User: The target is acyloxyacyl hydrolase from Acidithiobacillaceae, and the starting design is a 64-residue minibinder.

Target: MRYPFLSLCRPMLRSGSFIALSLLAPAAQAVQIMGNSAPYLSVGAGVFNLVGAVNAYGYNHTPAEINVEYQTGDKLYGIGFAWGLLANSDGGVDGYGGLYSNIALTPHWILTPLAALSGYRQGSSKDLGSTFLFRLELGLAYQLDNGSRVGLKIAHLSNGDLYARNPGENEVLLTYAFPLD

Starting binder: MVLIILRLAIKFAKAMIEPLKKDADDSDDDNSDIISEIIEILKDILEILEKEAEVEEERERERQ

Modelled complex:
């Protein structure tokens, strides 16, 4: 097993838990970390609180979600910046900013890890134990001939046990990203 | 709306697997290992999505 952070993702998904920090450490020596490019705008649609346990106050709902994320084209050692927003159908809203990378697995398949800090307003959505949260993403997309990317993204929000309660939530999104020239 | 999104995500995740398997078979040793691991993650995501879709289907039936 050469990719221990990926091998840890599988047990965490099955248990309803998420190994957030391991997704930020690309372990592959043969994969290509992509450099400077056009900036990208990614739009996503999916579900919030997938594989959620009943938390405090009995929330057991998986609302629909939309997501928009801007990804810088200028990168430092293959590390760029990204900023995004999500809104779910129970009125939850999260804004985040952090670091991301694009990793070319093949000429067409791109893996995109992200780690960010975020601010969450729950509305009628899940109580996540705090406004301040950490966000982790792992995206996998096929790059079309015109540069656009179509894919799937998993994400996790938690406060990292910095607060009394840390329920967390997991997301799965269908994504479409296009270059901004 | 959630059930439609779940069904689309399931369909898309299933559609990703064969092209990734083909690329894993065609790539050198270093890339094939990571692609295989990603395919297993996709399969885990599929199981979770299908289970949640069953829950949403039951919710829809109870509304009728």
């Amino acid at each position: 097993m050469r990719y221990p952070f990926l091998s840890l993702c599988r047990p965490m998904l099955r248990s309803g838990s998420f190994i957030a920090l391991s997704l930020l450490a690309p372990a592959a020596q043969a994969v290509q970390i992509m450099g400077n490019s056009a900036p990208y705008l990614s739009v996503g649609a999916g579900v919030f609180n997938l594989v959620g346990a009943v938390n405090a106050y009995g929330y057991n709902h998986t609302p629909a979600e939309i997501n928009v994320e801007y990804q810088t084209g200028d990168k430092l050692y293959g590390i760029g910046f990204a900023w995004g927003l999500l809104a779910n159908s129970d009125g939850g809203v999260d804004g985040y900013g952090g670091l991301y990378s694009n990793i070319a697995l093949t000429p067409h398949w791109i893996l995109t890890p992200l780690a960010a800090l975020s601010g969450y307003r729950q509305g009628s959505s899940k109580d996540l134990g705090s406004t301040f949260l950490f966000r982790l993403e792992l995206g996998l997309a096929y790059q079309l001939d015109n540069g656009s990317r179509v894919g799937l993204k998993i994400a996790h929000l938690s406060n990292g046990d910095l607060y009394a309660r840390n329920p967390g939530e997991n997301e799965v999104l269908l994504t479409y990203a296009f270059p901004l020239d | 709306m959630v059930l439609i999104i779940l069904r689309l995500a399931i369909k898309f995740a299933k559609a990703m697997i064969e092209p990734l398997k083909k690329d894993a078979d065609d790539s050198d040793d270093d890339n094939s290992d990571i692609i295989s691991e990603i395919i297993e993650i996709l399969k885990d995501i599929l199981e979770i999505l299908e289970k949640e879709a069953e829950v949403e289907e039951e919710r829809e039936r109870e509304r009728q």

How does the binder sit?

Model: It lays two helices across a largely hydrophobic surface. Helix 1 runs from target P63 and A64, over strand residues such as L152 and L174, to W109. Helix 2 passes from target L105 to L50 and T62, and forms salt bridges with target R2, R10 and R14. All structures and outcomes here are computed, and none is measured.

User: Binder I5 touches target G46 and A64, while N31 and R59 hydrogen-bond to the target backbone at L105 and N60, respectively. What does I5F/N31G/R59D do?

Model: Predicted affinity decreases sharply, and no reliable pose emerges. The ring may crowd the strand, or the backbone bonds may be missed, but these effects cannot be separated. The starting design remains the parent sequence, the best so far, on which each variant is built.

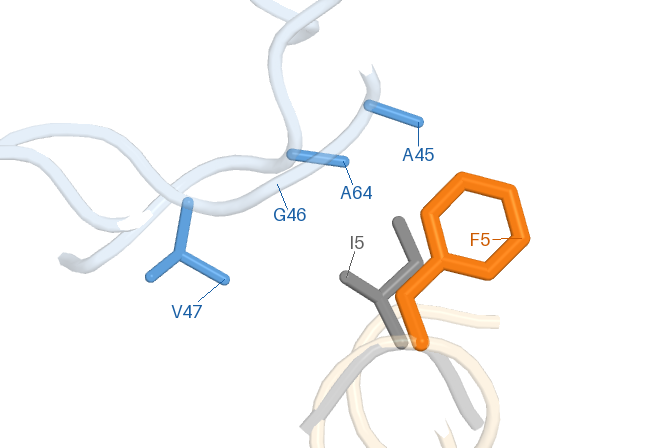
I5F, overlaid on the earlier pose, with the old side chain gray, the new one orange and target G46, V47 and A64 blue. Throughout, dashed lines are the polar contacts of just the one model drawn; only those that persist from model to model count as bonds in the text.

User: What about V2M/I34Y/R59H? Binder V2 rests against target P63 and A64, I34 against target Y3, L6, V31 and L105, and R59 bonds to target N60.

Model: The modelled interaction gets much weaker, leaving the binder's placement uncertain. Two compact, branched side chains grow larger and may no longer fit, though histidine could also contribute.

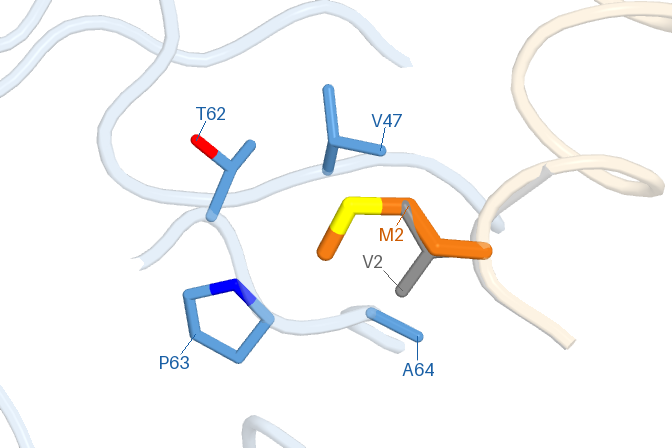
V2M, laid onto the earlier pose, near target P63 and A64.

User: Binder F12 covers target V150, G151, L152 and L174. How does F12M fare?

Model: It is expected to reduce affinity greatly, and yields no dependable pose. In this parent sequence, the rigid ring may steady helix 1 better than flexible methionine can.

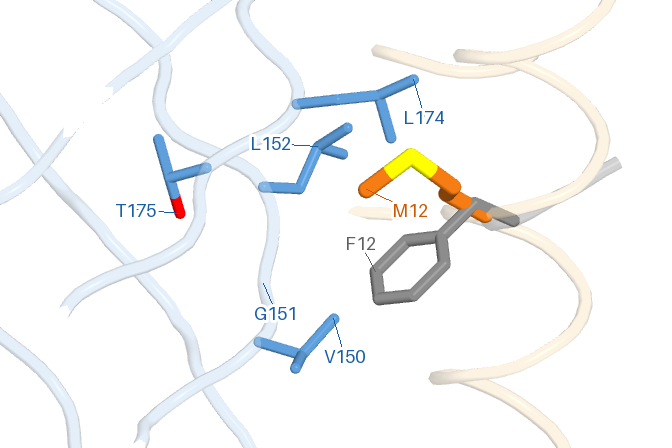
F12M, superimposed on the earlier pose, with target V150, G151, L152 and L174.

User: And I38F, where the binder's isoleucine meets target L105 and L111?

Model: This replacement is predicted to diminish binding severely, with no trustworthy placement. Both residues are hydrophobic, so size or shape is the likely problem.

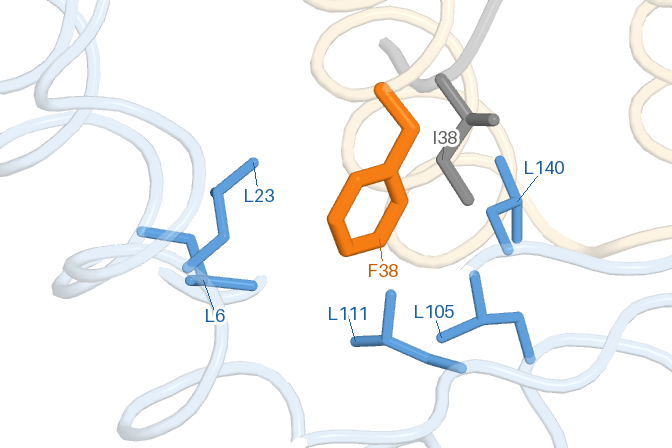
I38F with target L105, L111 and L140.

User: Binder D23 touches target T106 and hydrogen-bonds to W109, E40 forms a salt bridge with target R10, and I41 contacts target L6 and R10. What follows from D23N/E40D/I41M?

Model: A large decrease in predicted affinity, with no convincing pose. Removing a charge, shortening an acid and losing a branch might each disturb the fit, and none can be singled out.

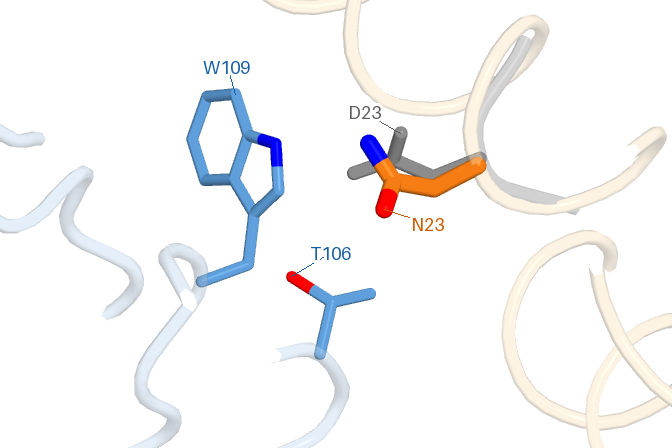
D23N, overlaid on the earlier pose, beside target T106 and W109.

User: Binder E52 lies against target L50 and T62, hydrogen-bonding to the latter. What happens with E52I?

Model: The modelled interaction becomes far weaker, and the binder cannot be placed reliably. Isoleucine's side chain cannot hydrogen-bond, which suggests that target T62 needs a polar partner.

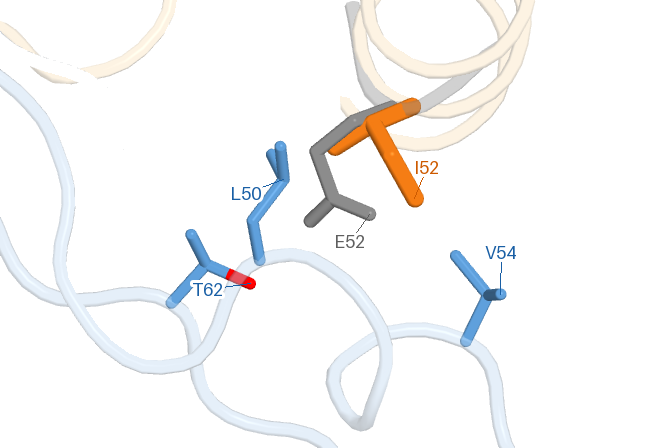
E52I with target L50, V54 and T62.

User: What about E52Q, at that same contact with target L50 and T62?

Model: Predicted affinity increases greatly, and this variant becomes the parent sequence. Q52 keeps both contacts and the hydrogen bond, so contacts alone do not explain the gain. Plausibly, a neutral amide satisfies target T62 without the cost of partly burying a charge beside L50.

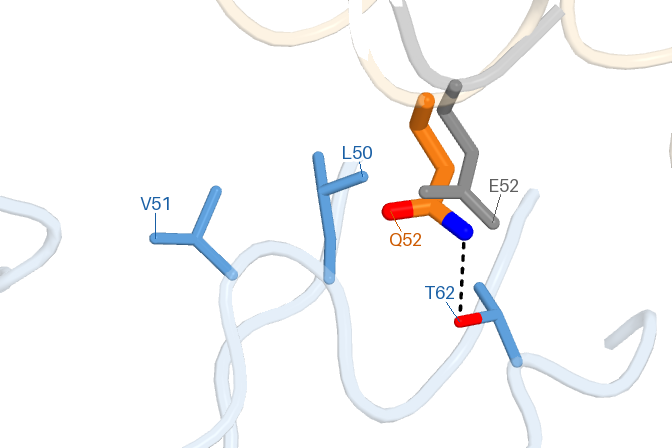
E52Q with target L50, V51 and T62.

User: How does A9L/F12M/D30Q compare? Binder A9 only grazes target L174, F12 covers the patch around target L152, and D30 now has no stable contact.

Model: It is expected to enhance affinity, and all three replacements carry forward. L9 reaches target V47, V172, L173 and L174, while M12 retains the ring's partners. Binder M16 gains target G151, and M1 loses target A64. Leucine may fill a gap, and either that or Q52 could explain why methionine is now tolerated, but no replacement's contribution is isolated.

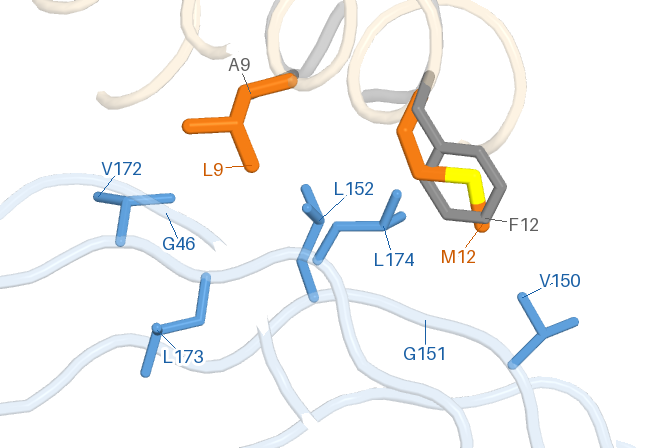
F12M and A9L with target V150, L152, V172 and L174.

User: Binder L20 leans on target W109, D23 touches that ring and hydrogen-bonds to target T106, and I48 meets target L50 and V51. What does L20A/D23E/I48T do?

Model: It is predicted to diminish binding heavily, and the pose becomes uncertain. Shrinking L20 and I48 probably strips hydrophobic support from both helices, though the individual effects are unknown.

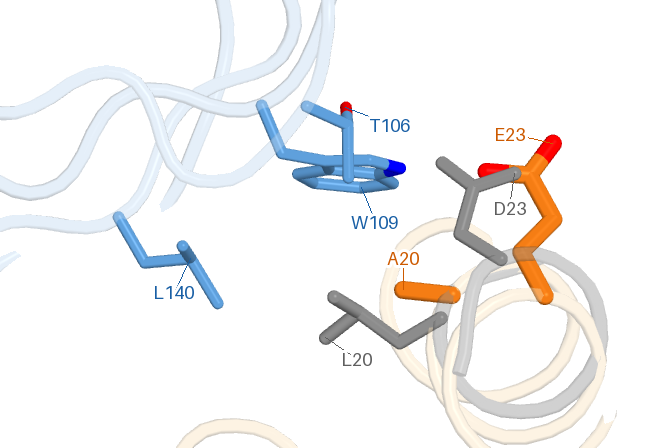
D23E and L20A, laid onto the earlier pose, with target T106, W109 and L140.

User: And L9Q/D29L/I45F? Binder L9 sits among target V47 and V172 to L174, D29 has no lasting contact, and I45 touches target I154 and V172.

Model: The modelled interaction gets weaker. Q9 hydrogen-bonds to the backbone of target V172 but gives up V47 and L173. F45 keeps the same partners, and L29 stays free. Binder M12 loses target V150 and G151, and M16 also loses that glycine. The new bond apparently fails to offset looser packing, although the bulk of F45 may matter too.

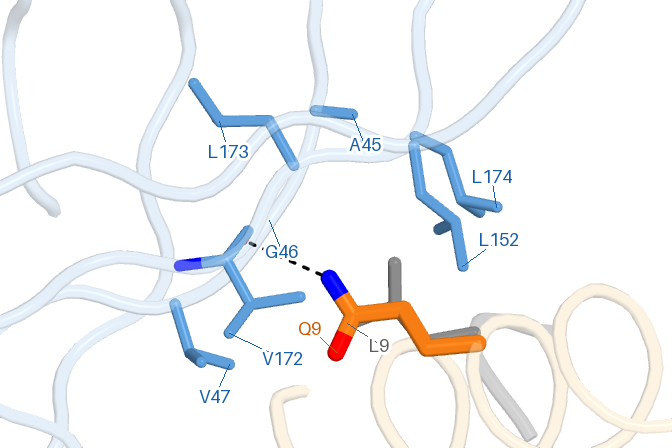
L9Q with target V47, V172, L173 and L174.

User: Binder N31 touches target V31 and bonds to the L105 backbone, I35 contacts target L105, and I38 meets target L105 and L111. What about N31M/I35W/I38W?

Model: Predicted affinity decreases steeply. M31 has no stable partner, W35 spreads over target L105, T106 and W109, and W38 meets target L111 and L138. Together with I38F, this suggests that rings fit poorly at position 38, though the other replacements may share the blame.

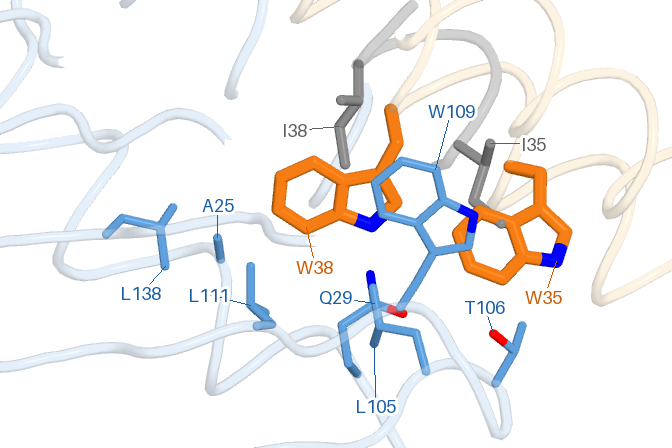
I38W and I35W with target L105, W109, L111 and L138.

User: Binder R59 hydrogen-bonds to the backbone of target N60. How does R59K fare?

Model: Predicted affinity is essentially unchanged, and the parent sequence keeps arginine. Lysine makes the same bond, so either long, positive donor seems adequate.

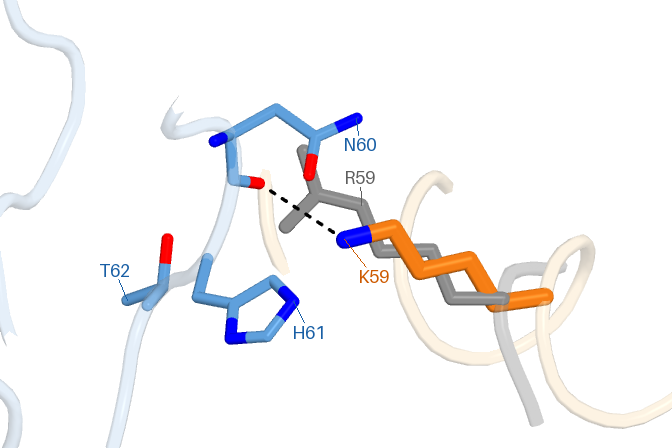
R59K beside target N60, H61 and T62.

User: What about M12Q, where the binder's methionine touches target V150, G151, L152 and L174?

Model: The modelled interaction holds about steady, and M12 stays. Glutamine keeps only target L152 and L174, suggesting that the other contacts are dispensable in this parent sequence.

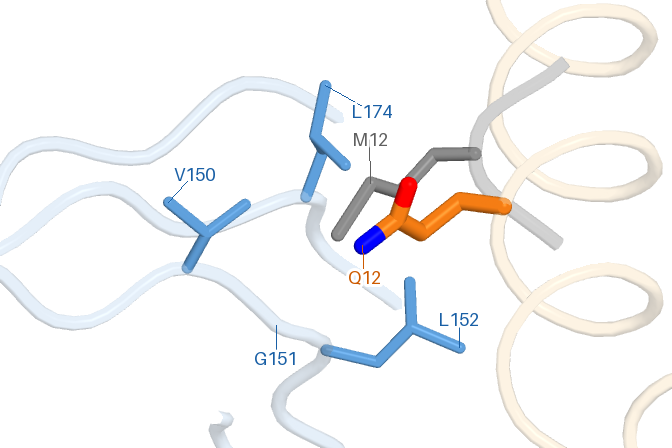
M12Q with target V150, G151, L152 and L174.

User: Binder D23 bonds to target T106 and touches W109, I45 meets target I154 and V172, and K51 lacks a regular partner. What does D23E/I45T/K51Q do?

Model: It is predicted to boost binding and becomes the parent sequence. E23 keeps both neighbours without the hydrogen bond, T45 touches only target V172, and Q51 stays free. Binder I38 gains target L140, but M16 loses target G151, and N31 and I35 let go of target L105. These changes, mostly losses, do not readily explain the gain.

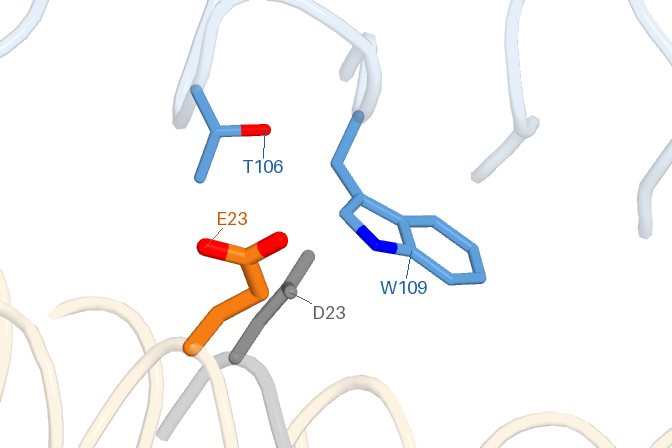
D23E beside target T106 and W109.

User: And A13E/L20K/N31G? Binder A13 brushes target L152, L20 rests on target W109, and N31 now touches target A30.

Model: This variant is expected to reduce affinity drastically, with no reliable pose. Placing charges against a hydrophobic surface is probably costly, and glycine may also loosen helix 2.

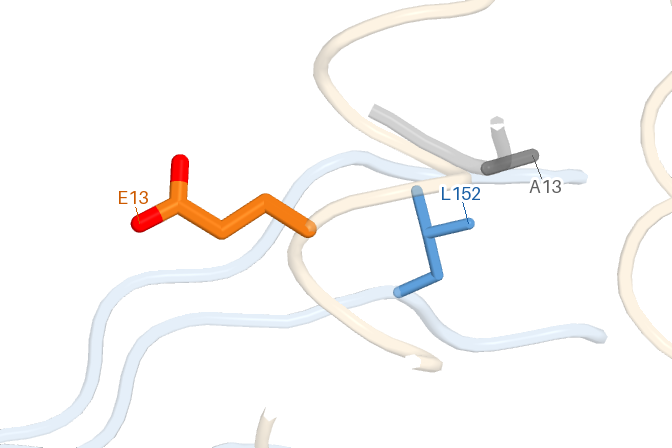
A13E, superimposed on the earlier pose, near target L152.

User: Binder D44 skims target L13, Q52 contacts target L50 and bonds to T62, and R59 bonds to target N60. What happens with D44W/Q52Y/R59E?

Model: Predicted affinity decreases, and the pose shifts. Y52 touches target L50, V51 and T62, but bonds to the V51 backbone instead. W44 and E59 find no steady partners, and binder I48 loses target L50. Binder M16 gains target G151, while E23 bonds to target T106 and reaches P107. Losing the bonds to target T62 and N60 may outweigh these additions.

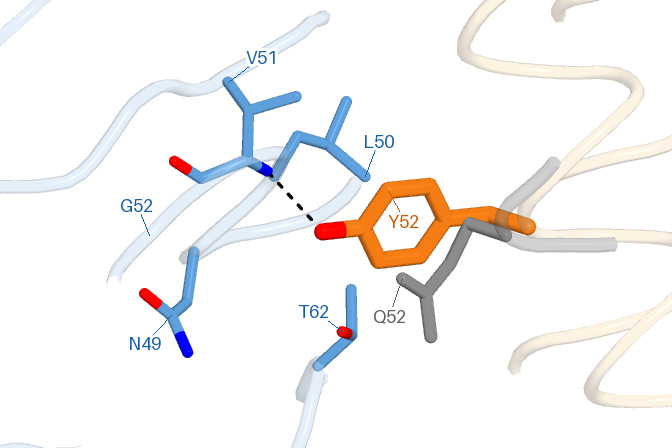
Q52Y with target L50, V51 and T62.

User: Binder L20 lies against target W109. What does L20M do?

Model: Expected affinity stays about level, so L20 is retained. M20 touches target W109 and L140, binder M16 gains target G151, and E23 adds a bond to target T106 and contact with P107. Methionine seems an adequate hydrophobic substitute, but the extra contacts bring no evident benefit.

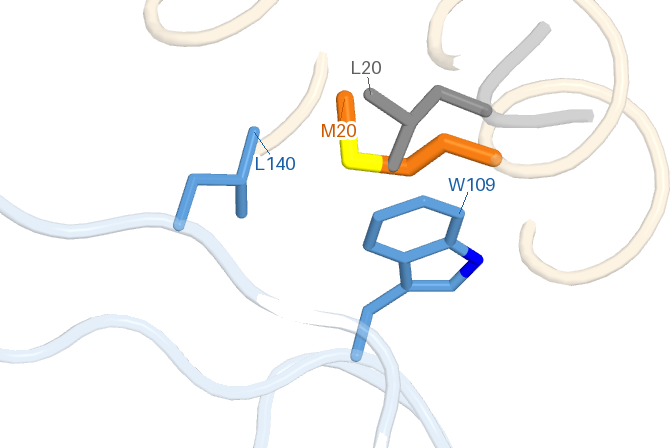
L20M with target W109 and L140.

User: Which design comes out best overall?

Model: The one carrying A9L/F12M/D23E/D30Q/I45T/K51Q/E52Q. Its interface is modelled with confidence, and its predicted affinity is far above that of the starting design.

Final binder: MVLIILRLLIKMAKAMIEPLKKEADDSDDQNSDIISEIIEILKDTLEILEQQAEVEEERERERQ

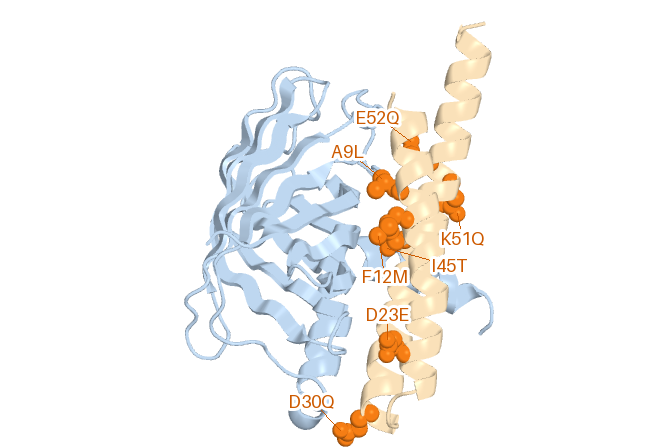
The final complex, with the target pale blue, the binder pale orange and side chains that differ from the start as orange spheres.

User: What does this target want from a binder?

Model: The predictions favor mostly aliphatic side chains along both helices. On helix 1, binder V2, I5 and L6 cover the region around target V47 and A64, L9 reaches target V172 to L174, and M16 and L20 meet target W109. Position 20 also accepts methionine. Position 12 takes methionine or glutamine in the improved background, although the starting design depends on its phenylalanine. On helix 2, I34 meets target A27 and V31, I38 fits among target L105, L111 and L140, and I48 and L49 cover target L50.

The clearest preference is for neutral glutamine at binder position 52, hydrogen-bonded to target T62. Arginine or lysine at 59 supplies a bond to the target N60 backbone. The predictions disfavor isoleucine at 52 and aromatic bulk at 38. Less certainly, because those replacements come in groups, they also argue against a polar residue at 9, charges at 13 and 20, and smaller side chains at 20 and 48.